# Minibinder variants against a Caenorhabditis bovis SCP2 domain-containing protein

The target is an SCP2 domain-containing protein from Caenorhabditis bovis.

Target sequence: MPSKELSSNFIFGVMRSEIEEGKNEALEKIKGVIEIRITVEGIEKLVFTFDLRSRPGIAKREKLEPKPDAMMTIEDENFVKICSGDLDPVQAFIMRKFVARGDFLLMQNIVAIIGQALRNERRRRREKAAQNPVPEITAHQRAQSVEQH

Starting binder sequence: PIEEIESKDELKEFLEQALEDGEKPKIRLDITPKKFELEVEAGDKKARMSKKFKKDDDESDSAIKFLVRLIDLLKSKAEKNKNIKLEINFYWPD

Predicted complex (target, then binder):
């Protein structure tokens, strides 16, 4: 079994940074609690909750009570595709690529913000890599990742 | 009286007329994996649209693409005009 850090875990870290910094204008228009459950082969592996009822918001790796305003259960690979824009969320819903409850528009807005945050983070990583080109010999010596906490 | 509509142009015309008449249109879009149903109410008038998603890739893709565009249209209209009330619901069948 390949034991790899789930791509959705990286996505959560990126989004948590956006929420905690409190400088994303798109988040200023969002009110609500969003829960995302990530599965691999049908087994829940990660849960994130974004509590955006206040500014700055809160991102947690746990389910909140009371129930969220929007909830989604989705396979890791499909969540990545939706956030990257490779799969339309409405199309994914119709094709039964995930289960959702509550305010789907809130979820769609959050996914869009996550997608923008991911594109920005990937651009930042490419720019950082260009400032410090990696010779072939030393590539294996670097432990490099998007900032995770 | 209920008007059956089939196109985005017919929907736009209904909304424009309702707004000219001083009404505040209420739009409800209900979506399941098998179909969507749209209803627009303005005063005494209603317009309805319904499309099923077929299992053929081509036809399912066409109706899904129609719905994706329809949602974008409705969100834009409601954002630009506060007299338009929009409700979009997604339902899983139990």
């Amino acid at each position: 079994m390949p034991s790899k850090e789930l791509s959705s875990n990286f996505i959560f870290g990126v989004m948590r940074s956006e929420i905690e910094e409190g400088k994303n204008e798109a988040l200023e228009k969002i009110k609500g609690v969003i829960e995302i459950r990530i599965t691999v082969e049908g087994i829940e592996k990660l849960v994130f909750t974004f509590d955006l009822r206040s500014r700055p918001g809160i991102a947690k790796r746990e389910k909140l009570e009371p129930k969220p305003d929007a909830m989604m259960t989705i396979e890791d690979e499909n969540f990545v595709k939706i956030c990257s824009g490779d799969l339309d969320p409405v199309q994914a819903f119709i094709m039964r690529k995930f289960v959702a409850r509550g305010d789907f528009l809130l979820m769609q807005n959050i996914v869009a913000i996550i997608g923008q945050a991911l594109r920005n983070e990937r651009r930042r990583r490419r720019e950082k890599a260009a400032q410090n080109p990696v010779p072939e010999i030393t590539a294996h010596q670097r432990a490099q990742s998007v900032e995770q906490h | 009286p209920i008007e059956e509509i089939e196109s985005k142009d017919e929907l736009k015309e209904f909304l424009e007329q309702a707004l000219e008449d001083g009404e505040k249109p209420k739009i409800r879009l209900d979506i399941t994996p098998k179909k969507f149903e749209l209803e627009v109410e303005a005063g005494d008038k209603k317009a309805r649209m319904s499309k099923k998603f077929k299992k053929d890739d081509d036809e399912s893709d066409s109706a899904i693409k129609f719905l994706v565009r329809l949602i974008d249209l409705l969100k834009s209209k409601a954002e630009k005009n506060k007299n338009i009330k929009l409700e979009i619901n997604f339902y899983w069948p139990d």

All structures and binding effects described here are computed predictions, not laboratory measurements.

## T32F and F90I

Predicted affinity after T32F and F90I is essentially unchanged. Binder strand position 32 only grazes target Phe93 and Ile94 with either side chain. On another strand, Ile90 keeps the contacts with target Phe93 and Phe104, loses Val90, and adds Ala100, Arg101 and a backbone hydrogen bond to Gly102. Elsewhere, binder Ile71, Lys75 and Leu86 gain contacts with target Phe104, Gln108 and Leu105, respectively. The additions bring no net benefit, and the starting design stays.

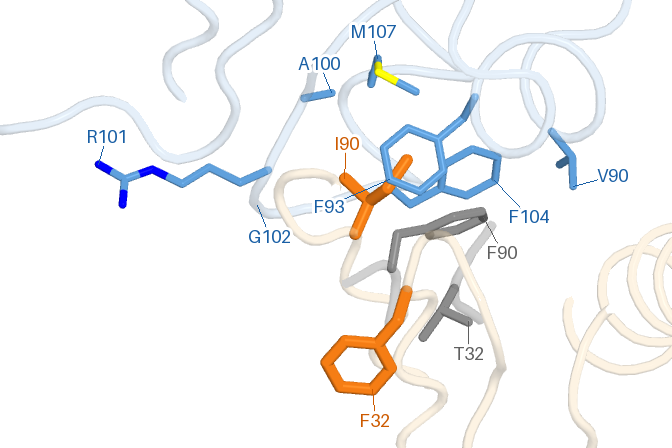
F90I and T32F are shown with target Val90, Phe93, Gly102 and Phe104, with old side chains gray, new ones orange and target residues blue. Here and below, any dashes link polar atoms that lie close in one sampled model; only those that persist from model to model count as bonds in the text.

## K34R and L67I

Modelled binding after K34R and L67I is about the same. Binder loop residue 34 loses a marginal contact with target Arg96. In the binder's second helix, Leu67 packs against target Val90, whereas Ile67 only brushes Ile94, suggesting that the Val90 contact is dispensable here. Neither change is kept.

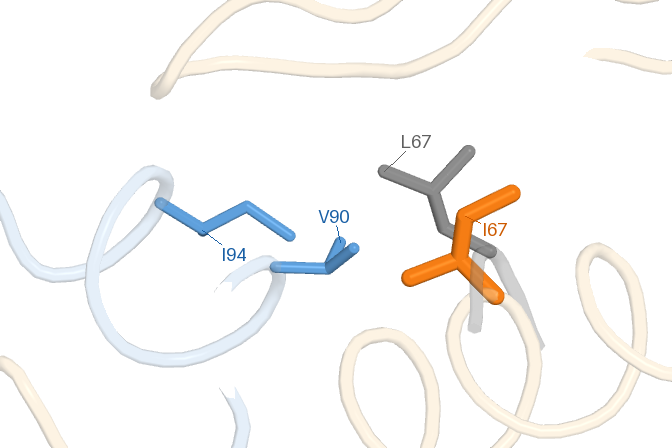
L67I is shown with target Val90 and Ile94.

## K34E and W92F

Together, K34E and W92F appear neutral for predicted binding. Binder Glu34 forms a salt bridge with target Arg96, but binder Lys55 also comes near that like charge. In the binder's terminal loop, Phe92 retains target Phe93, Phe98 and Ala100, but loses Val99 and the hydrogen bond from tryptophan to the Ala100 backbone. Gains and losses may cancel, and the pair is not retained.

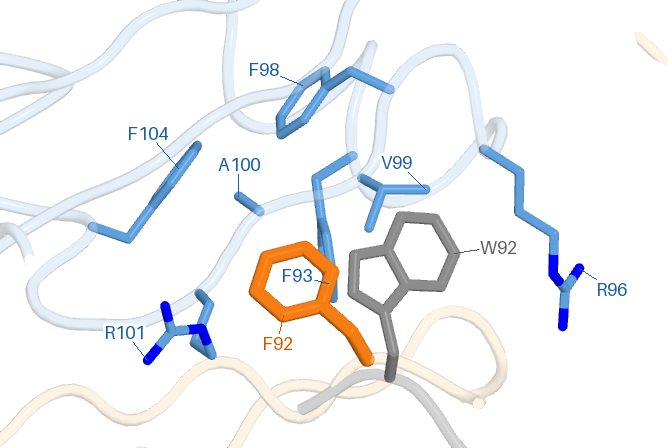
W92F is shown with target Phe93, Phe98, Val99 and Ala100.

## F53M

F53M gives a weaker predicted binder and is discarded. Both side chains at this binder loop position pack on target Ile94, although binder Val68 loses its contact with target Asp88. A rigid aromatic ring may support Ile94 better than flexible methionine does.

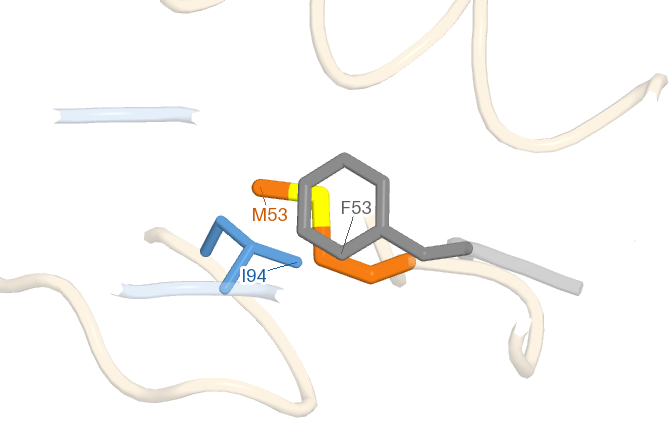
F53M is shown with target Ile94.

## I64V and K75N

With I64V and K75N, the binder likely ranks below the best design so far in predicted binding. Both positions lie in its second helix. Val64 still meets target Gln91 and Ile94, while Asn75 loses lysine's light contacts with target Leu105, Gln108 and Asn109. Binder Ile88 also leaves target Leu105. Either shorter side chain could be responsible, and both are dropped.

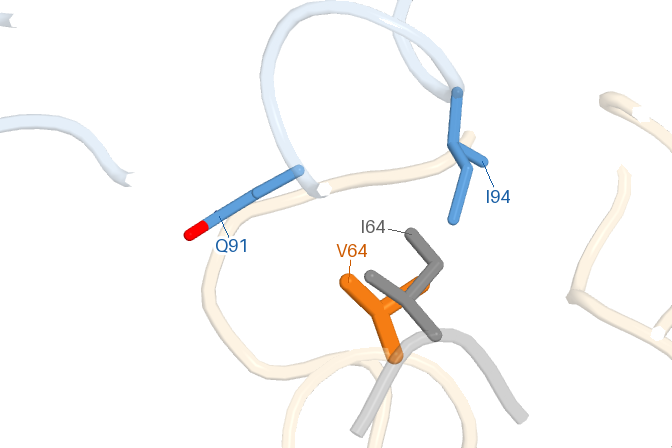
I64V is shown with target Gln91 and Ile94.

## L67K

Relative to the best design so far, L67K is predicted to bind worse and is set aside. Binder residue 67 moves from target Val90 to Ile94, and the pose shifts. New contacts form with target Gly102 and Gln108, but binder Phe53, Val68 and Ile88 lose target Ile94, Asp88 and Leu105, respectively. A long, charged side chain probably fits poorly against this nonpolar surface.

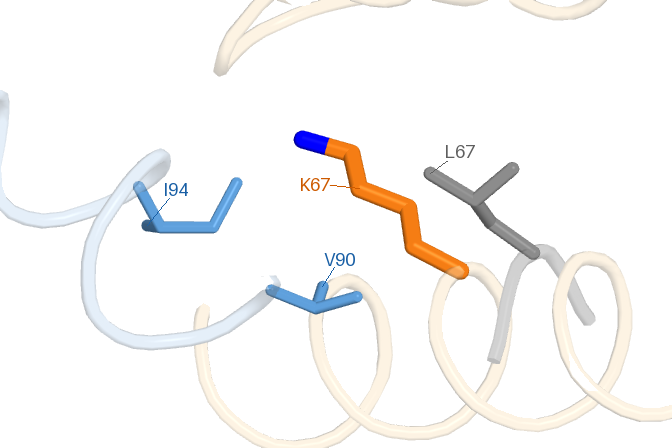
L67K is shown with target Val90 and Ile94, with the old binder superimposed on the new pose.

## L67A

Predicted affinity after L67A is greatly improved, making this the best design so far. Binder Ala67 gives up target Val90 and only skims Ile94. Meanwhile, binder Ile71 packs on target Phe104, Leu86 packs on Leu105, and Lys75 hydrogen-bonds to Gln108, while Trp92 loses Ala100.

Alanine favors helices, and its small size may let the binder settle against the target in a way that leucine, isoleucine and lysine do not. However, the same three contacts appear with T32F and F90I without benefit, so they alone do not explain the gain.

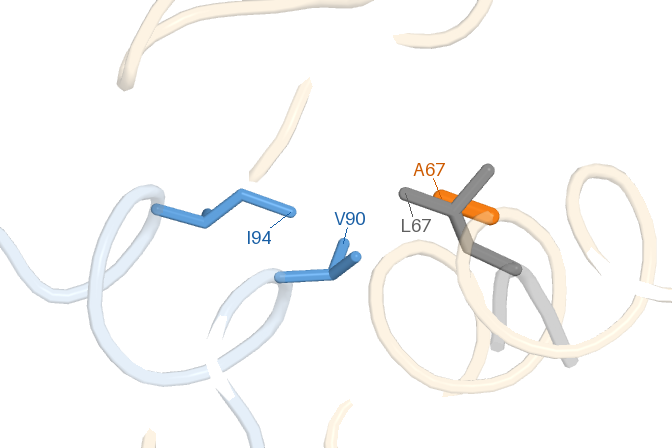
L67A is shown with target Val90 and Ile94.

## E59R and L86P

Modelled binding after E59R and L86P is weaker, so Ala67 remains the only change carried forward. Binder loop residue 59 loses its contact with target Gln91, and Pro86 retains little of leucine's packing on target Leu105. Proline also lacks a backbone NH and may disturb the binder strand, although the two effects cannot be separated.

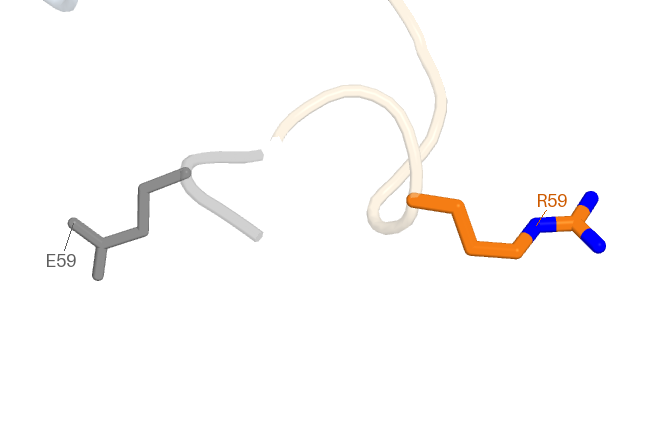
E59R is shown with the old binder superimposed on the new pose and no target residue near enough to draw.

## P33A

P33A appears to compromise predicted binding severely and is rejected. Binder Pro33 sits in a loop against target Phe93, Ile94 and Arg96, whereas alanine reaches only Arg96. Binder Phe90 also loses target Phe98. The proline ring probably supplies both a nonpolar contact surface and a constrained loop shape.

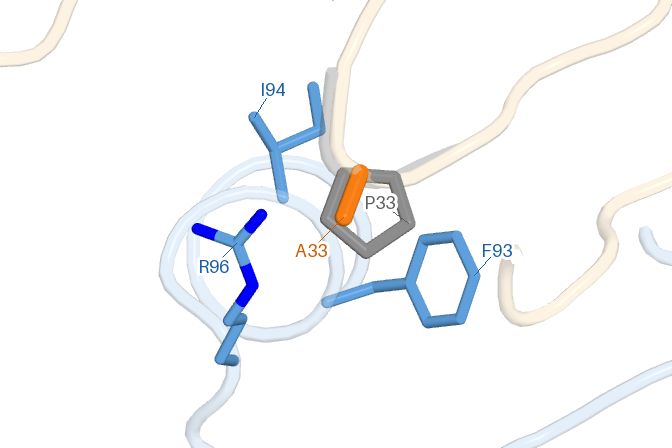
P33A is shown with target Phe93, Ile94 and Arg96.

## W92P and P93V

W92P with P93V gives a better predicted binder, and both are carried forward. Binder Trp92 contacts target Phe93, Arg96, Val99 and Arg101, of which Pro92 keeps only Arg101. Binder Val93 lightly touches target Arg96, where proline had no stable contact, and binder Phe90 gains target Met107. Removing the bulky tryptophan may let the adjoining strand sit better, but neither change is tested alone.

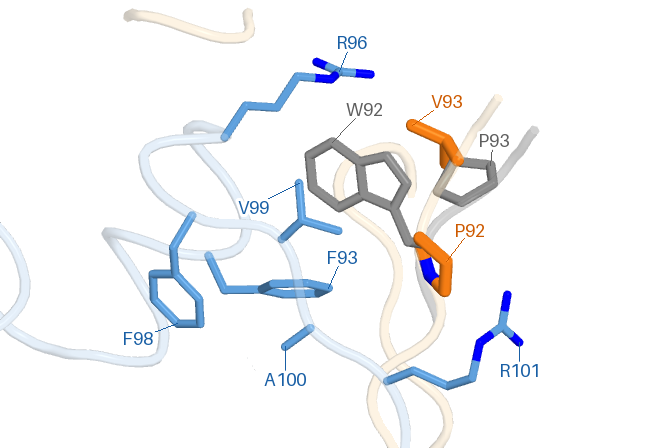
W92P and P93V are shown with target Phe93, Arg96, Val99 and Arg101.

## I71V and F90L

With I71V and F90L, the binder likely ranks higher in predicted binding and becomes the best design so far. Binder Val71 keeps target Val90 but releases Phe104. Binder Leu90 loses target Phe98 and Arg101 while retaining Phe93, Ala100, Phe104, Met107 and the backbone hydrogen bond to Gly102. Binder Ile31 now reaches target Ile94, and Val68 reaches Asp88 and Gln91. The two smaller hydrophobic residues may jointly allow closer packing nearby.

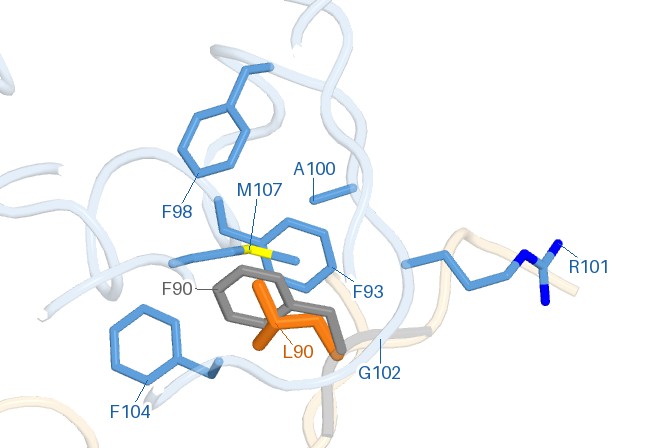
F90L is shown with target Phe93, Ala100, Gly102, Phe104 and Met107.

## I31L and P33K

The variant with I31L and P33K probably binds worse in the model and is not kept. Binder strand residue 31 still contacts target Phe93 and Ile94, but Lys33 loses Ile94 and places a positive charge beside target Arg96. Given the P33A result, removing proline is the likelier cause.

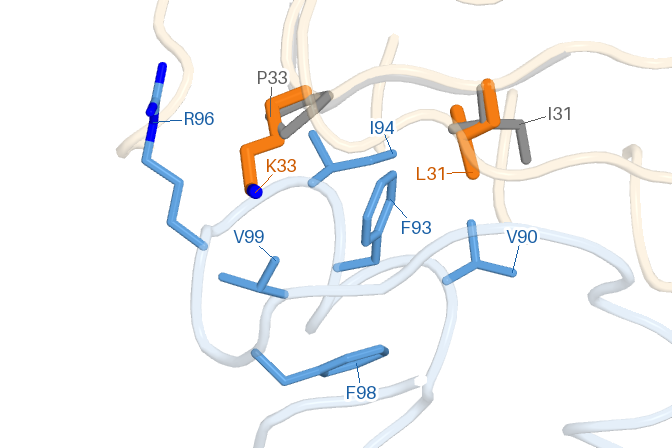
P33K and I31L are shown with target Phe93, Ile94 and Arg96.

## L86Q and I88A

Predicted affinity after L86Q and I88A is sharply reduced, and both are discarded. Binder Gln86 makes only slight contact with target Leu105. Binder Ala88 keeps its backbone hydrogen bond to target Phe104 and still touches Phe104 and Leu105, but offers much less surface. Binder Lys75 also stops packing on target Gln108. The pair probably leaves this hydrophobic patch poorly covered.

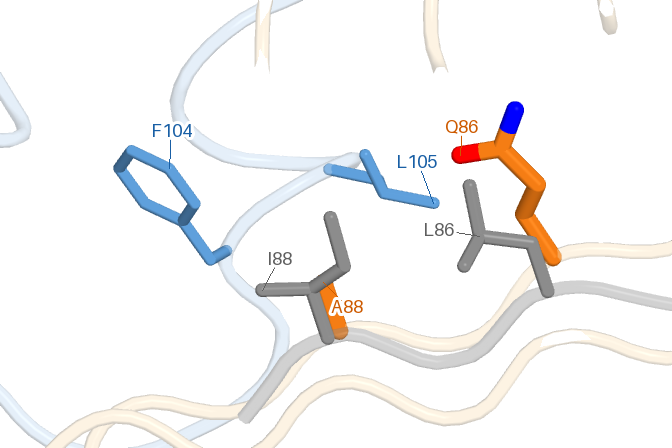
I88A and L86Q are shown with target Phe104 and Leu105.

## F53Y

Modelled binding after F53Y is about the same, and Phe53 stays. Binder Tyr53 preserves the packing on target Ile94, while binder Asp56 gains a salt bridge with target Arg96 to no evident advantage. Together with F53M, this suggests that the aromatic ring is the useful feature.

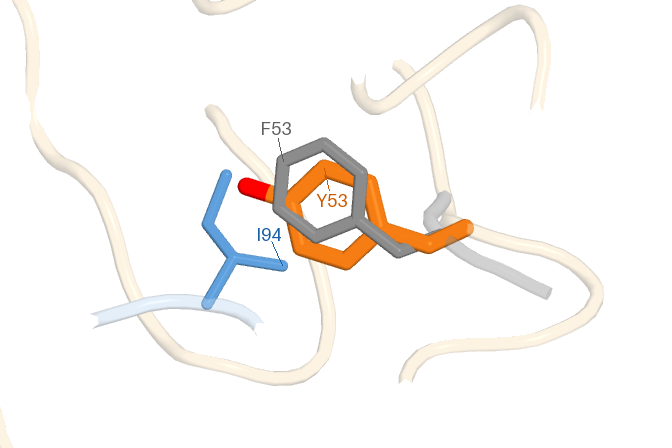
F53Y is shown with target Ile94.

## I64M and L90D

I64M and L90D appear to weaken predicted binding greatly and are dropped. Binder Met64 keeps target Ile94 but exchanges Gln91 for Met95. Binder Asp90 loses target Met107 and the Gly102 backbone hydrogen bond, and the bond from binder Lys75 to target Gln108 also disappears. Burying a carboxylate against target Phe93, Ala100 and Phe104 is probably costly, although Met64 may contribute.

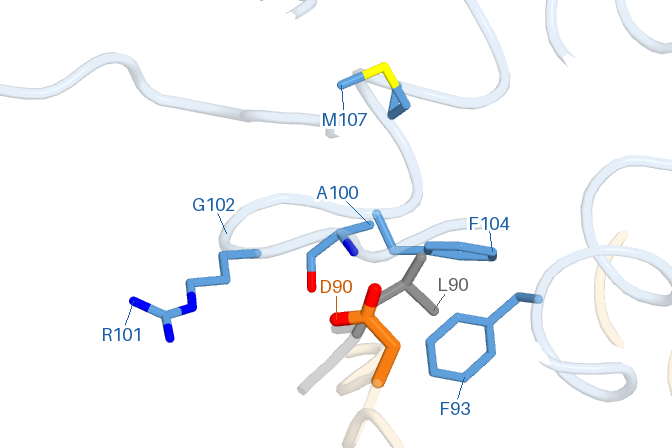
L90D is shown with target Phe93, Ala100, Gly102, Phe104 and Met107.

## K34L

K34L makes no appreciable difference to predicted binding and is not adopted. Like lysine, leucine at this binder position only grazes target Arg96. The similar results for variants carrying arginine and glutamate suggest a tolerant, peripheral site.

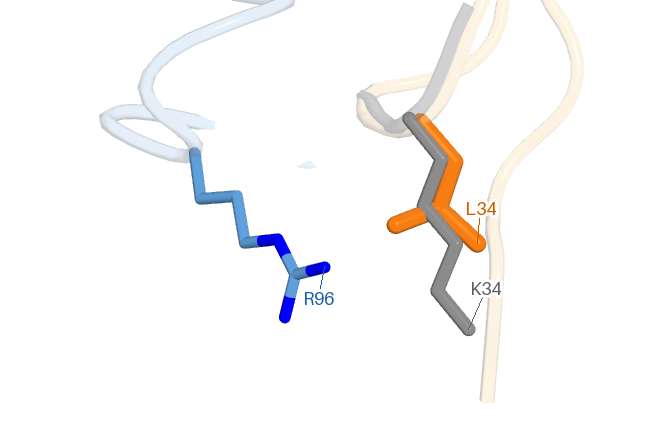
K34L is shown with target Arg96.

## E59N

With E59N, the binder likely ranks alongside the best design so far in predicted binding. Binder Glu59 by now has no stable target contact, and asparagine adds only a faint one with target Met95, so little changes at the interface. Glu59 is retained.

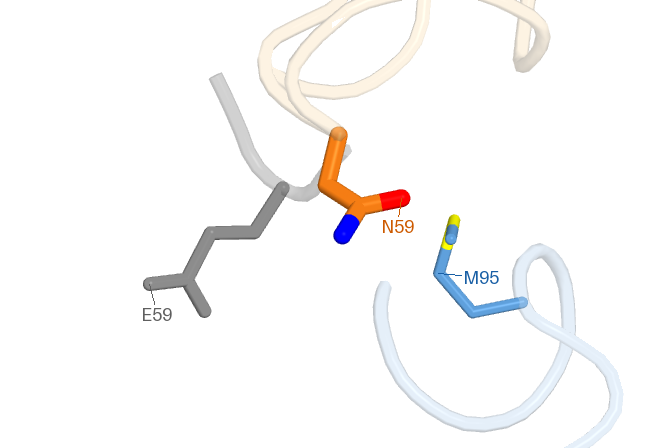
E59N is shown with target Met95, with the old binder superimposed on the new pose.

## D58S and K75W

The variant with D58S and K75W probably binds about as well in the model and is not carried forward. Binder loop residue 58 loses a slight contact with target Met95. Binder Trp75 keeps target Leu105 and Gln108 and adds Asn109, but loses the Gln108 hydrogen bond. Broader packing may compensate for that bond.

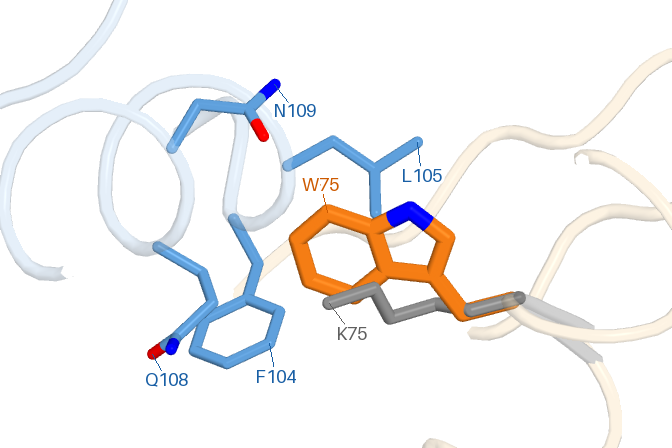
K75W is shown with target Leu105, Gln108 and Asn109.

## Final design and target preferences

The best design overall carries L67A, I71V, F90L, W92P and P93V. It is predicted to bind far better than the starting design, with a confidently modelled interface.

Final binder sequence: PIEEIESKDELKEFLEQALEDGEKPKIRLDITPKKFELEVEAGDKKARMSKKFKKDDDESDSAIKFAVRLVDLLKSKAEKNKNIKLEINLYPVD

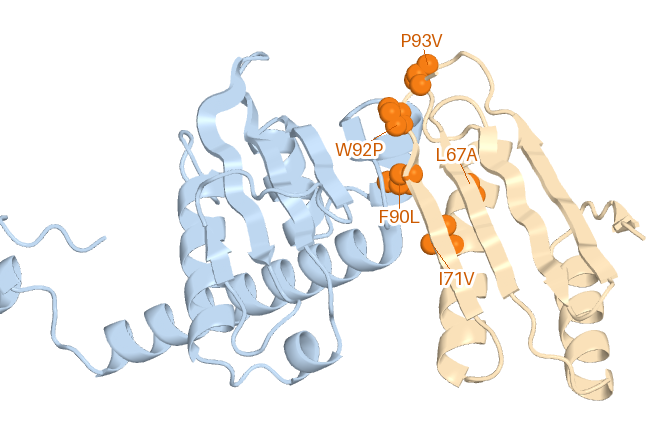
The final complex is shown with the target pale blue, the binder pale orange and side chains that differ from the start as orange spheres.

The predictions favor close, mostly nonpolar coverage of two neighboring target regions. Around target Val90, Gln91, Phe93 and Ile94, they favor proline at binder position 33 and an aromatic ring at 53, supported by Ile31, Ile64, Val68 and Val71. Alanine is preferred at binder position 67, where reducing bulk gives the clearest single gain.

Along target Ala100 to Gln108, the predictions favor hydrophobic binder residues Leu86, Ile88 and Leu90, with backbone hydrogen bonds from Ile88 to target Phe104 and from Leu90 to Gly102. A large side chain such as lysine or tryptophan appears to suit binder position 75, and Pro92 with Val93 suits the terminal loop. This evidence comes from paired changes, so individual contributions are less certain.

The predictions disfavor replacing binder Pro33, introducing charge at 67 or 90, and reducing hydrophobic bulk at 86 and 88. Variants that add salt bridges to target Arg96 show no net predicted benefit.